# Fitting a minibinder to a DUF6440 family protein

How can a small helical protein cover a patch of water-repelling side chains while accommodating the polar groups around it? That is the problem at this site on a DUF6440 family protein from Bacillota, where strands rich in leucine and valine meet loops bearing acidic side chains and exposed backbone.

The target sequence: MFGKTNNPKKDKRFYIKSNENLGTLGKVIVLVDSETGVNYLQFANAGNSITPLLDENGKVIVDKV

The starting binder, 86 residues long: SISLSEVIDILAKLIRLFGPYIREDIVESIEKFVEAMRGGLSPSEKKRLVEEQLKKVKTIKDPVIRQAFEMALNQMYQALEEEEAS

Backbone model:
Amino acid sequence: MFGKTNNPKKDKRFYIKSNENLGTLGKVIVLVDSETGVNYLQFANAGNSITPLLDENGKVIVDKV
Amino acid sequence: SISLSEVIDILAKLIRLFGPYIREDIVESIEKFVEAMRGGLSPSEKKRLVEEQLKKVKTIKDPVIRQAFEMALNQMYQALEEEEAS
């Protein structure tokens, strides 16, 4: 059932916006909180922590929700 | 260890993924650097370019993005050292 995309709170709280496999350097994943639009960045080779994704000015990336 | 061509591919992936979150002049510098690495420069000339590029990526604001580029560039330097020694 795909007709509920206008209500992201019912589908998933977090979704993968993008990811990339860097071979021996690890894996990079961008996650988005569907309620706030805040983007998070995980670089697996960096100890599995998740931090807010920052733009060129050091500001948190927030998608429209 | 990882080959020079593999690290070039990793840098291209990083540019595609993170380019929107990095200053345009830094993205352009990395793109020109990647093209230079594909060329016929000597390993010692390429190592000098890696050292210069490492200085530029230090200005990336996101610490995780900065680390990803630094790790890729350090791997490239190591690949070039191995090429020079053989």

All structures and effects on binding described here come from computer modelling, not from measurement. Each design is made from, and compared with, the current lead, meaning the best binder so far.

## 1. What happens on changing binder tyrosine 21 to leucine and arginine 23 to serine?

This design is predicted to bind more weakly. In binder helix 1, Leu21 keeps tyrosine's contacts with target Leu53, Glu56 and Ile61, and adds target Asp55. In the following loop, Arg23 rests against target Glu56, which Ser23 only grazes, a possible source of the loss.

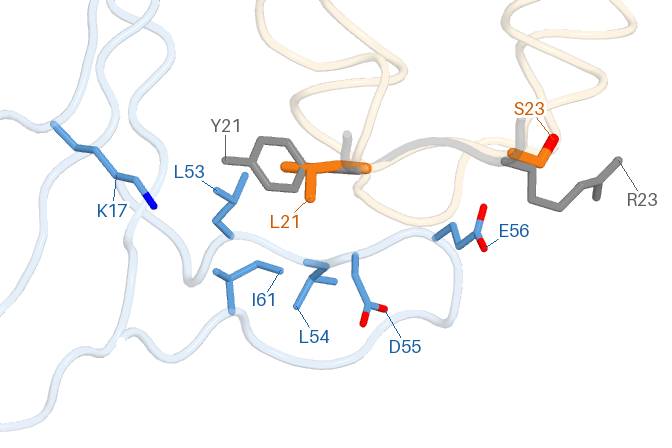
Tyrosine 21 to leucine and arginine 23 to serine, with old side chains gray, new ones orange and target residues, including Leu53, Glu56 and Ile61, blue. These views use one predicted model apiece and draw its polar contacts as dashes; the description keeps to bonds found in a majority of the models.

## 2. What about leucine 14 to glycine with phenylalanine 18 to tyrosine?

A large loss is predicted. In helix 1 of the current lead, Leu14 covers target Leu22, and Phe18 meets target Val28 and Leu41. The variant cannot be placed reliably. Removing one nonpolar side chain and adding a hydroxyl to another plausibly spoils the fit to these greasy strands.

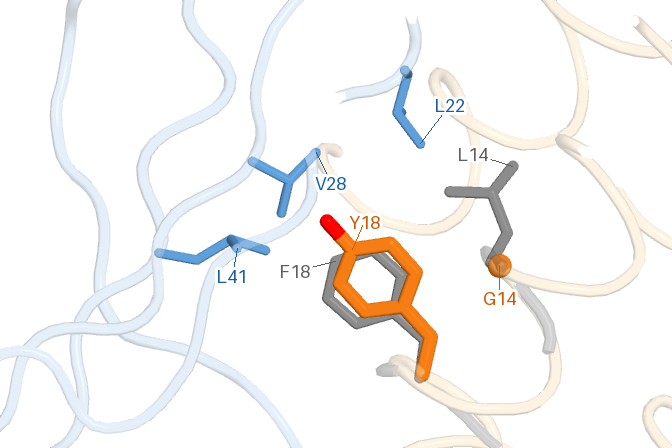
Leucine 14 to glycine and phenylalanine 18 to tyrosine, overlaid on the earlier pose beside target Leu22, Val28 and Leu41.

## 3. How do tyrosine 21 to phenylalanine and lysine 61 to arginine fare?

The result is expected to be a much weaker binder, with no dependable bound structure. Binder Tyr21 originally meets target Leu53 and Ile61, while binder Lys61 lies along the target loop from Glu56 to Gly58. Either the missing hydroxyl or arginine's broader tip could be responsible.

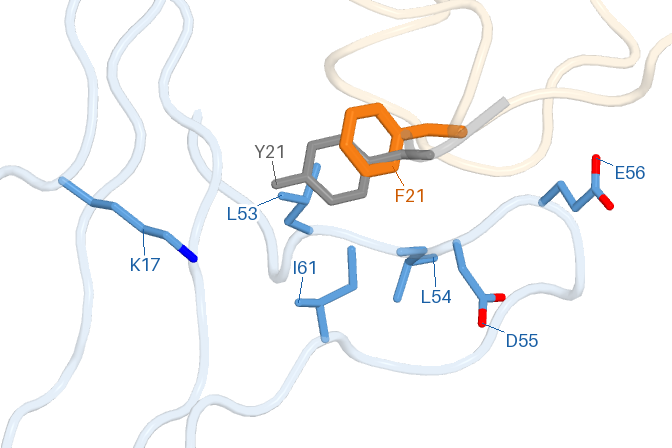
Tyrosine 21 to phenylalanine, near target Leu53, Glu56 and Ile61.

## 4. What if tyrosine 21 to leucine comes with arginine 23 to lysine?

Predicted binding is about the same, so the starting binder remains the current lead. Leu21 behaves as in design 1, but Lys23 stays against target Glu56 and hydrogen-bonds to target Asn57. The two designs differ only at position 23, suggesting that contact with this target loop helps.

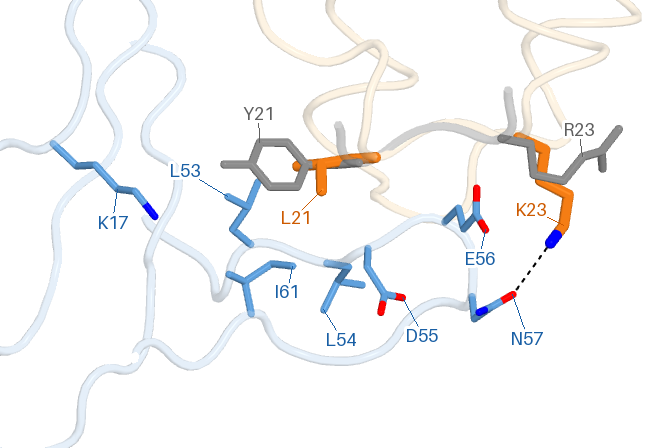
Tyrosine 21 to leucine and arginine 23 to lysine, beside target Leu53, Glu56 and Asn57.

## 5. What comes of glutamate 24 to glutamine and valine 64 to glycine?

This design is predicted to bind much more tightly and becomes the current lead, carrying both mutations forward. In binder helix 4, Val64 presses on target Leu41 and Phe43, which Gly64 hardly reaches. Meanwhile, binder Leu17 gains contact with target Ser18, and binder Gln67 with target Phe43.

Losing bulk may let the binder settle more comfortably. Position 24, in helix 2, only brushes target Glu56 before and after, but removing its negative charge could ease repulsion. Neither mutation can be credited alone.

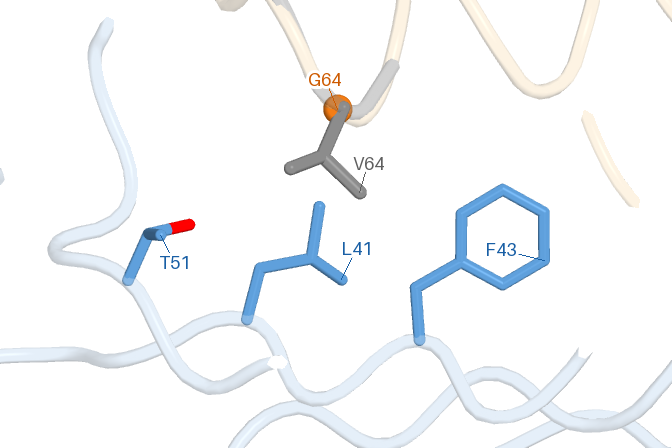
Valine 64 to glycine, facing target Leu41 and Phe43.

## 6. What do alanine 68 to isoleucine and alanine 72 to glycine do?

They leave predicted binding essentially unchanged and are not kept. In helix 4, position 68 still contacts target Phe43, and position 72 still skims target Leu25. Binder Gln75 gains a hydrogen bond to target Thr24, perhaps offsetting losses that include a salt bridge between binder Arg16 and target Glu20.

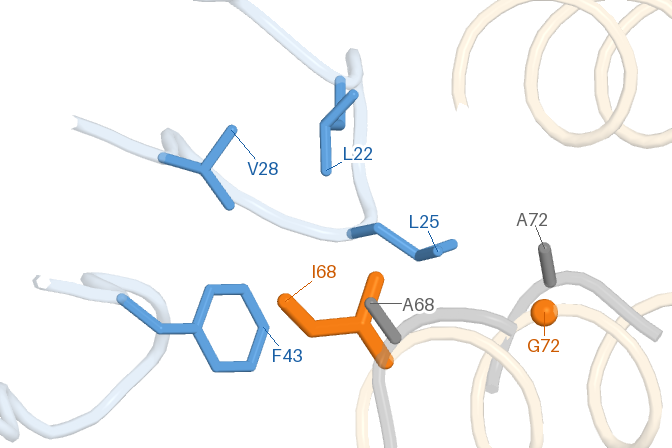
Alanine 68 to isoleucine and alanine 72 to glycine, near target Leu25 and Phe43.

## 7. How about aspartate 62 to alanine with alanine 72 to methionine?

The pair is predicted to impair binding severely, and no reliable bound arrangement emerges. Asp62, in a binder loop, touches target Leu54 and hydrogen-bonds to its backbone, a bond that alanine's side chain cannot make. Methionine might also crowd target Leu25, which Ala72 scarcely touches.

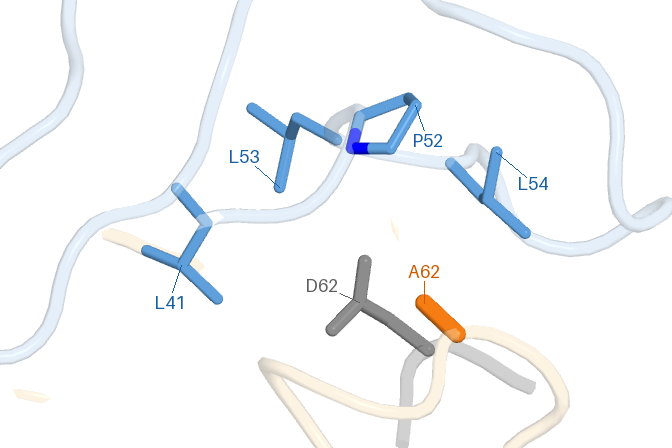
Aspartate 62 to alanine, beside target Pro52, Leu53 and Leu54.

## 8. What follows from aspartate 62 to asparagine and alanine 68 to aspartate?

Much weaker binding is predicted, again with the binder's placement uncertain. Asparagine resembles Asp62 in shape but lacks its charge, which may weaken the bond to target Leu54. Asp68 would also put a charge where alanine meets the nonpolar ring of target Phe43.

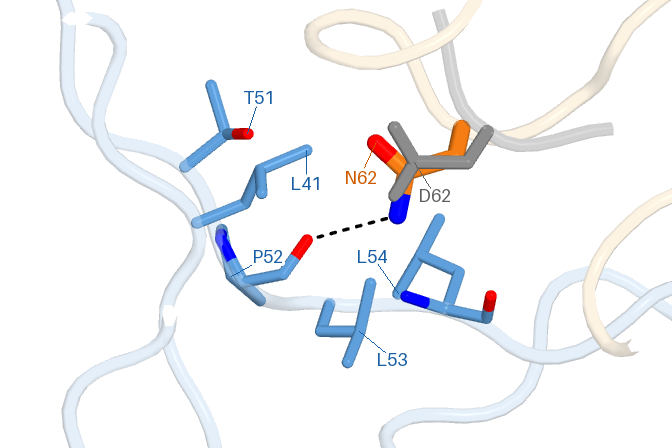
Aspartate 62 to asparagine, near target Leu41, Leu53 and Leu54.

## 9. How does the binder respond to arginine 23 to lysine and aspartate 62 to methionine?

The predicted loss is large. Lys23 keeps contact with target Glu56 and bonds to target Asn57, as in design 4. Met62 spreads over target Leu41, Pro52, Leu53 and Leu54 but gives up the backbone hydrogen bond, and binder Ile65 loses target Leu53. Broader packing apparently cannot replace the original arrangement.

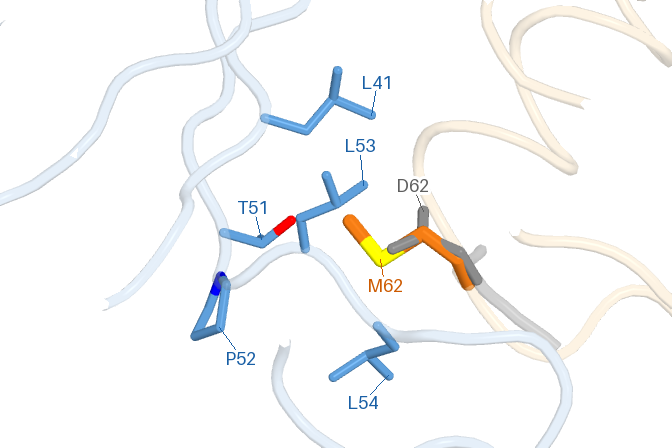
Aspartate 62 to methionine, among target Leu41, Pro52, Leu53 and Leu54.

## 10. What is the effect of arginine 23 to glutamine and alanine 72 to leucine?

This is expected to be a far weaker binder. Gln23 largely lets go of target Glu56. Leu72 reaches target Leu25 more fully than alanine does, but binder Ile10 loses that residue, and binder Lys13 loses target Glu20 and Asn21. The added bulk may displace helix 1.

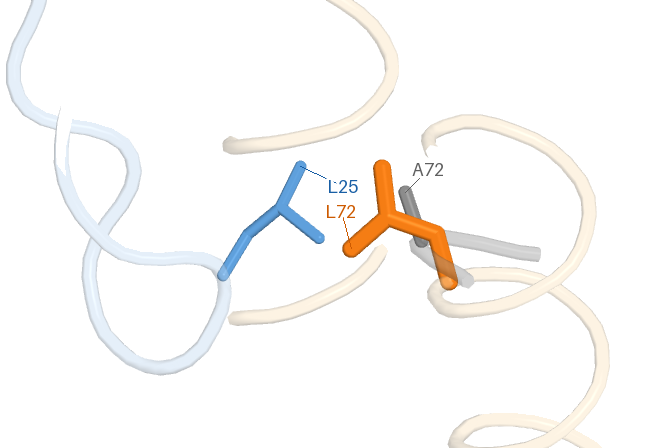
Alanine 72 to leucine, next to target Leu25.

## 11. What about arginine 23 to serine with alanine 68 to isoleucine?

The combination is predicted to improve binding, and both mutations enter the current lead. Ser23 replaces arginine's packing against target Glu56 with a backbone hydrogen bond. Ile68 offers target Phe43 more nonpolar surface than alanine, while binder Gln67 leaves that ring. Either mutation may help, though neither brings a predicted gain in its earlier pairing, so context seems to matter.

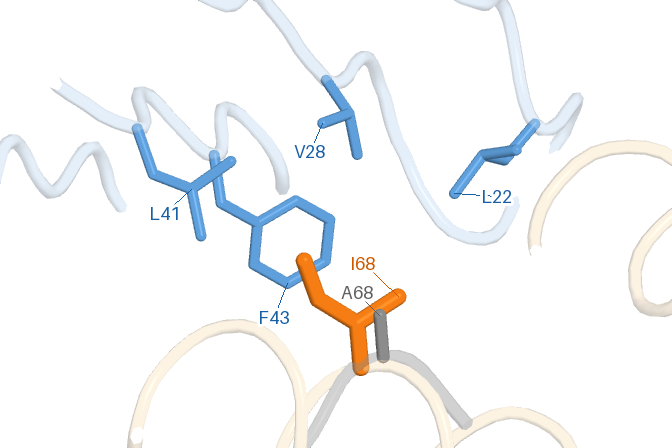
Alanine 68 to isoleucine, facing target Val28, Leu41 and Phe43.

## 12. How do aspartate 62 to serine and glutamine 67 to methionine fare?

A large predicted loss results. Ser62 preserves the hydrogen bond to target Leu54, and Met67 adds contact with target Phe43, but binder Ile10 loses target Leu22 and binder Lys61 loses target Glu56. The local contacts do not explain the outcome; aspartate's charge or a shift of the whole binder may matter.

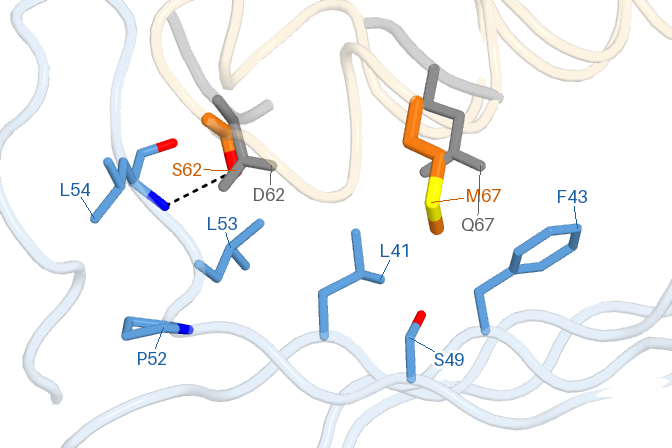
Aspartate 62 to serine and glutamine 67 to methionine, near target Phe43 and Leu54.

## 13. What happens with isoleucine 10 to serine and alanine 72 to glycine?

The design is predicted to bind more weakly. In helix 1, Ser10 still touches target Leu22 and adds a hydrogen bond to its backbone, while Gly72, like alanine, grazes target Leu25. Target Thr24 gains bonds to binder Gln75 but loses binder Ile2. The new polar contacts may not repay the lost nonpolar surface.

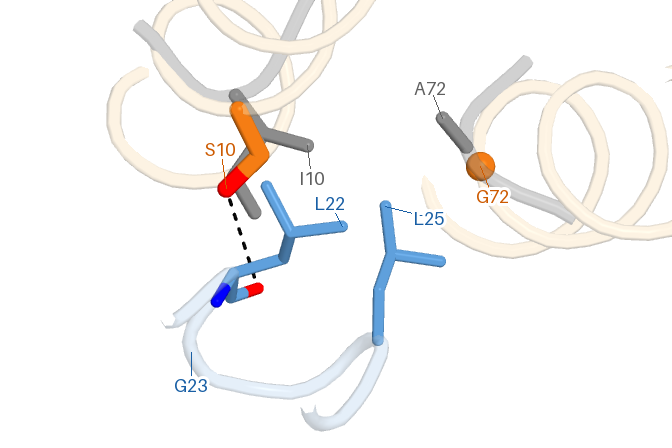
Isoleucine 10 to serine and alanine 72 to glycine, beside target Leu22 and Leu25.

## 14. What if isoleucine 10 to serine accompanies tyrosine 21 to leucine?

Binding is predicted to be much weaker. Ser10 again bonds to target Leu22, and Leu21 again adds target Asp55. Helix 4 gains contacts, but binder Ile2, Lys13 and Leu17 lose target Thr24, Glu20 and Val28, respectively. This suggests a poorer seating of helix 1.

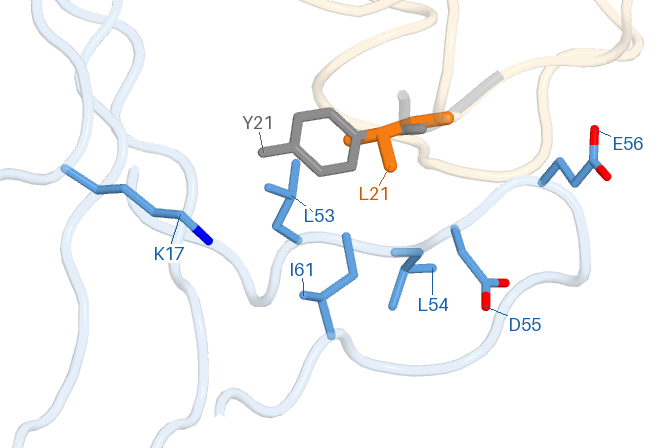
Tyrosine 21 to leucine, with target Leu53, Asp55 and Ile61.

## 15. What do valine 7 to alanine and methionine 71 to alanine do?

They are predicted to impair binding. Binder position 7 has no lasting target contact in either form. In helix 4, Met71 lies against target Phe43, whereas Ala71 meets target Leu25 instead. Less cover for the aromatic ring is a plausible cost, although Ala7 could affect the binder's own fold.

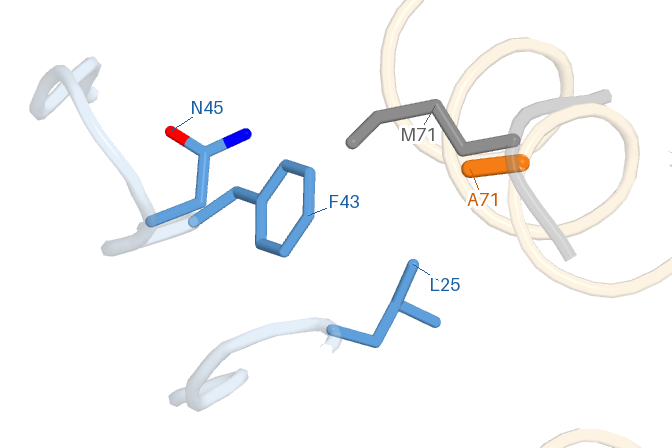
Methionine 71 to alanine, near target Leu25, Phe43 and Asn45.

## 16. What comes of tyrosine 21 to leucine and methionine 71 to asparagine?

A much weaker binder is expected. Leu21 retains tyrosine's contacts, but the shorter, polar Asn71 only brushes target Leu25, Phe43 and Asn45. Binder Lys13 and Leu17 also lose target Glu20 and Val28, respectively. Together with design 15, this suggests that position 71 suits a long nonpolar side chain.

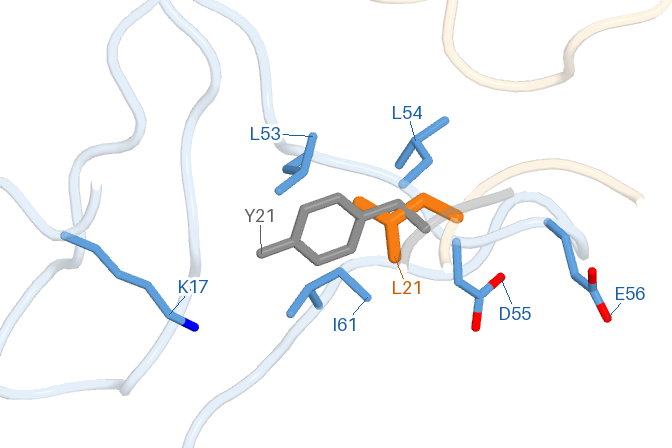
Tyrosine 21 to leucine, alongside target Leu53, Glu56 and Ile61.

## 17. How about isoleucine 10 to valine with isoleucine 65 to proline?

Little change in binding is predicted, and the current lead stays. Val10 keeps target Leu22 and adds target Leu25, while position 65, early in helix 4, trades target Leu53 for Leu41. Both replacements remain nonpolar, which may explain why they are tolerated.

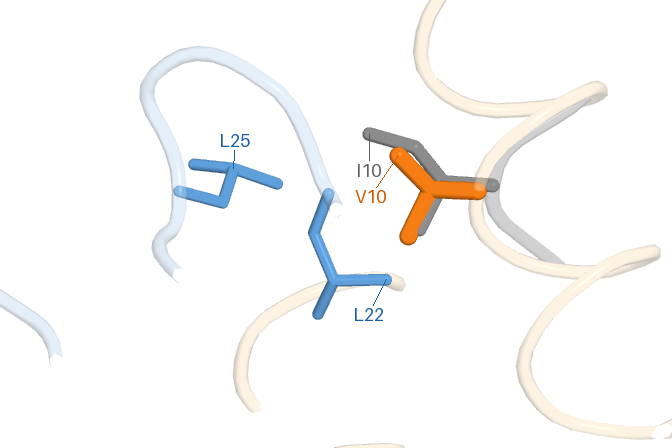
Isoleucine 10 to valine, beside target Leu22 and Leu25.

## 18. What follows from aspartate 62 to tryptophan and glutamine 75 to leucine?

The outcome is a large predicted loss, without a trustworthy bound structure. Tryptophan puts a bulky ring where Asp62 bonds to target Leu54, probably disrupting that fit. Replacing Gln75, which rests on target Leu25 from helix 4, may contribute too.

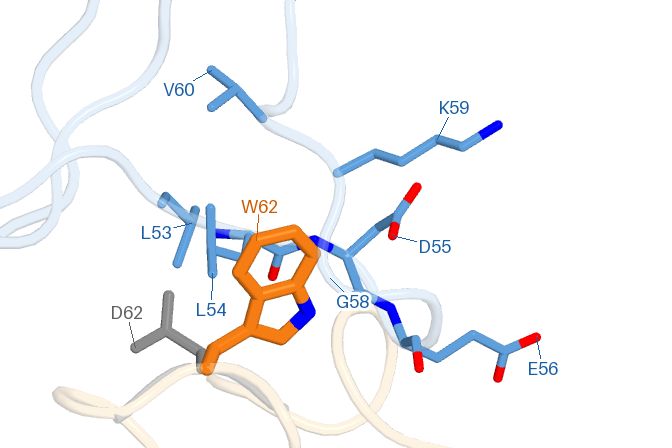
Aspartate 62 to tryptophan, overlaid on the earlier pose near target Leu53, Leu54 and Asp55.

## Which design comes out best, and what does this target want?

Design 11 is the best overall and is predicted to bind much more tightly than the starting binder. It carries arginine 23 to serine, glutamate 24 to glutamine, valine 64 to glycine and alanine 68 to isoleucine.

Its sequence: SISLSEVIDILAKLIRLFGPYISQDIVESIEKFVEAMRGGLSPSEKKRLVEEQLKKVKTIKDPGIRQIFEMALNQMYQALEEEEAS

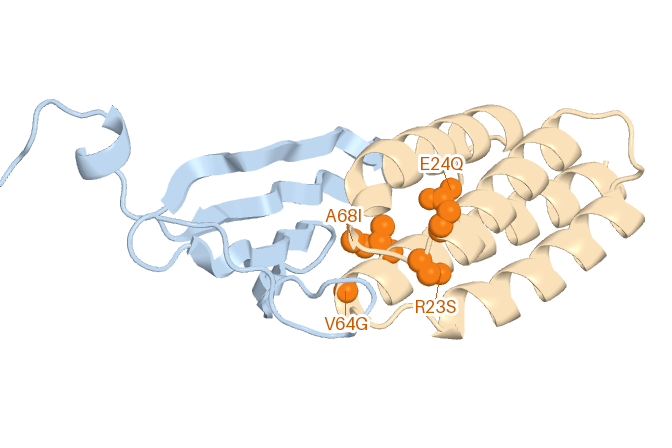
The final complex, with the target pale blue, the binder pale orange and side chains that differ from the start as orange spheres.

The predictions favor nonpolar cover for the target's strands. From binder helix 1, Ile10 and Leu14 meet target Leu22, while Leu17 and Phe18 cover target Val28. From helix 4, Ile68 and Met71 meet target Phe43. Valine appears acceptable at binder position 10. More bulk is not always favored: the largest predicted gain pairs tiny Gly64 with neutral Gln24.

Along the target loop from Leu53 to Gly58, the predictions favor keeping binder Tyr21, Lys61 and Asp62, with a residue at 23 that stays engaged with target Glu56. Asp62 has the most consistent support, since every design replacing it shows a large predicted loss, although each carries a second mutation.

With the same caution about paired mutations, the predictions argue against short or polar replacements such as Ser10, Gly14, Ala71 and Asn71, a negative charge at binder position 68, and large side chains at 72. Added contacts alone do not ensure a predicted gain, especially when helix 1 loses its own in the process.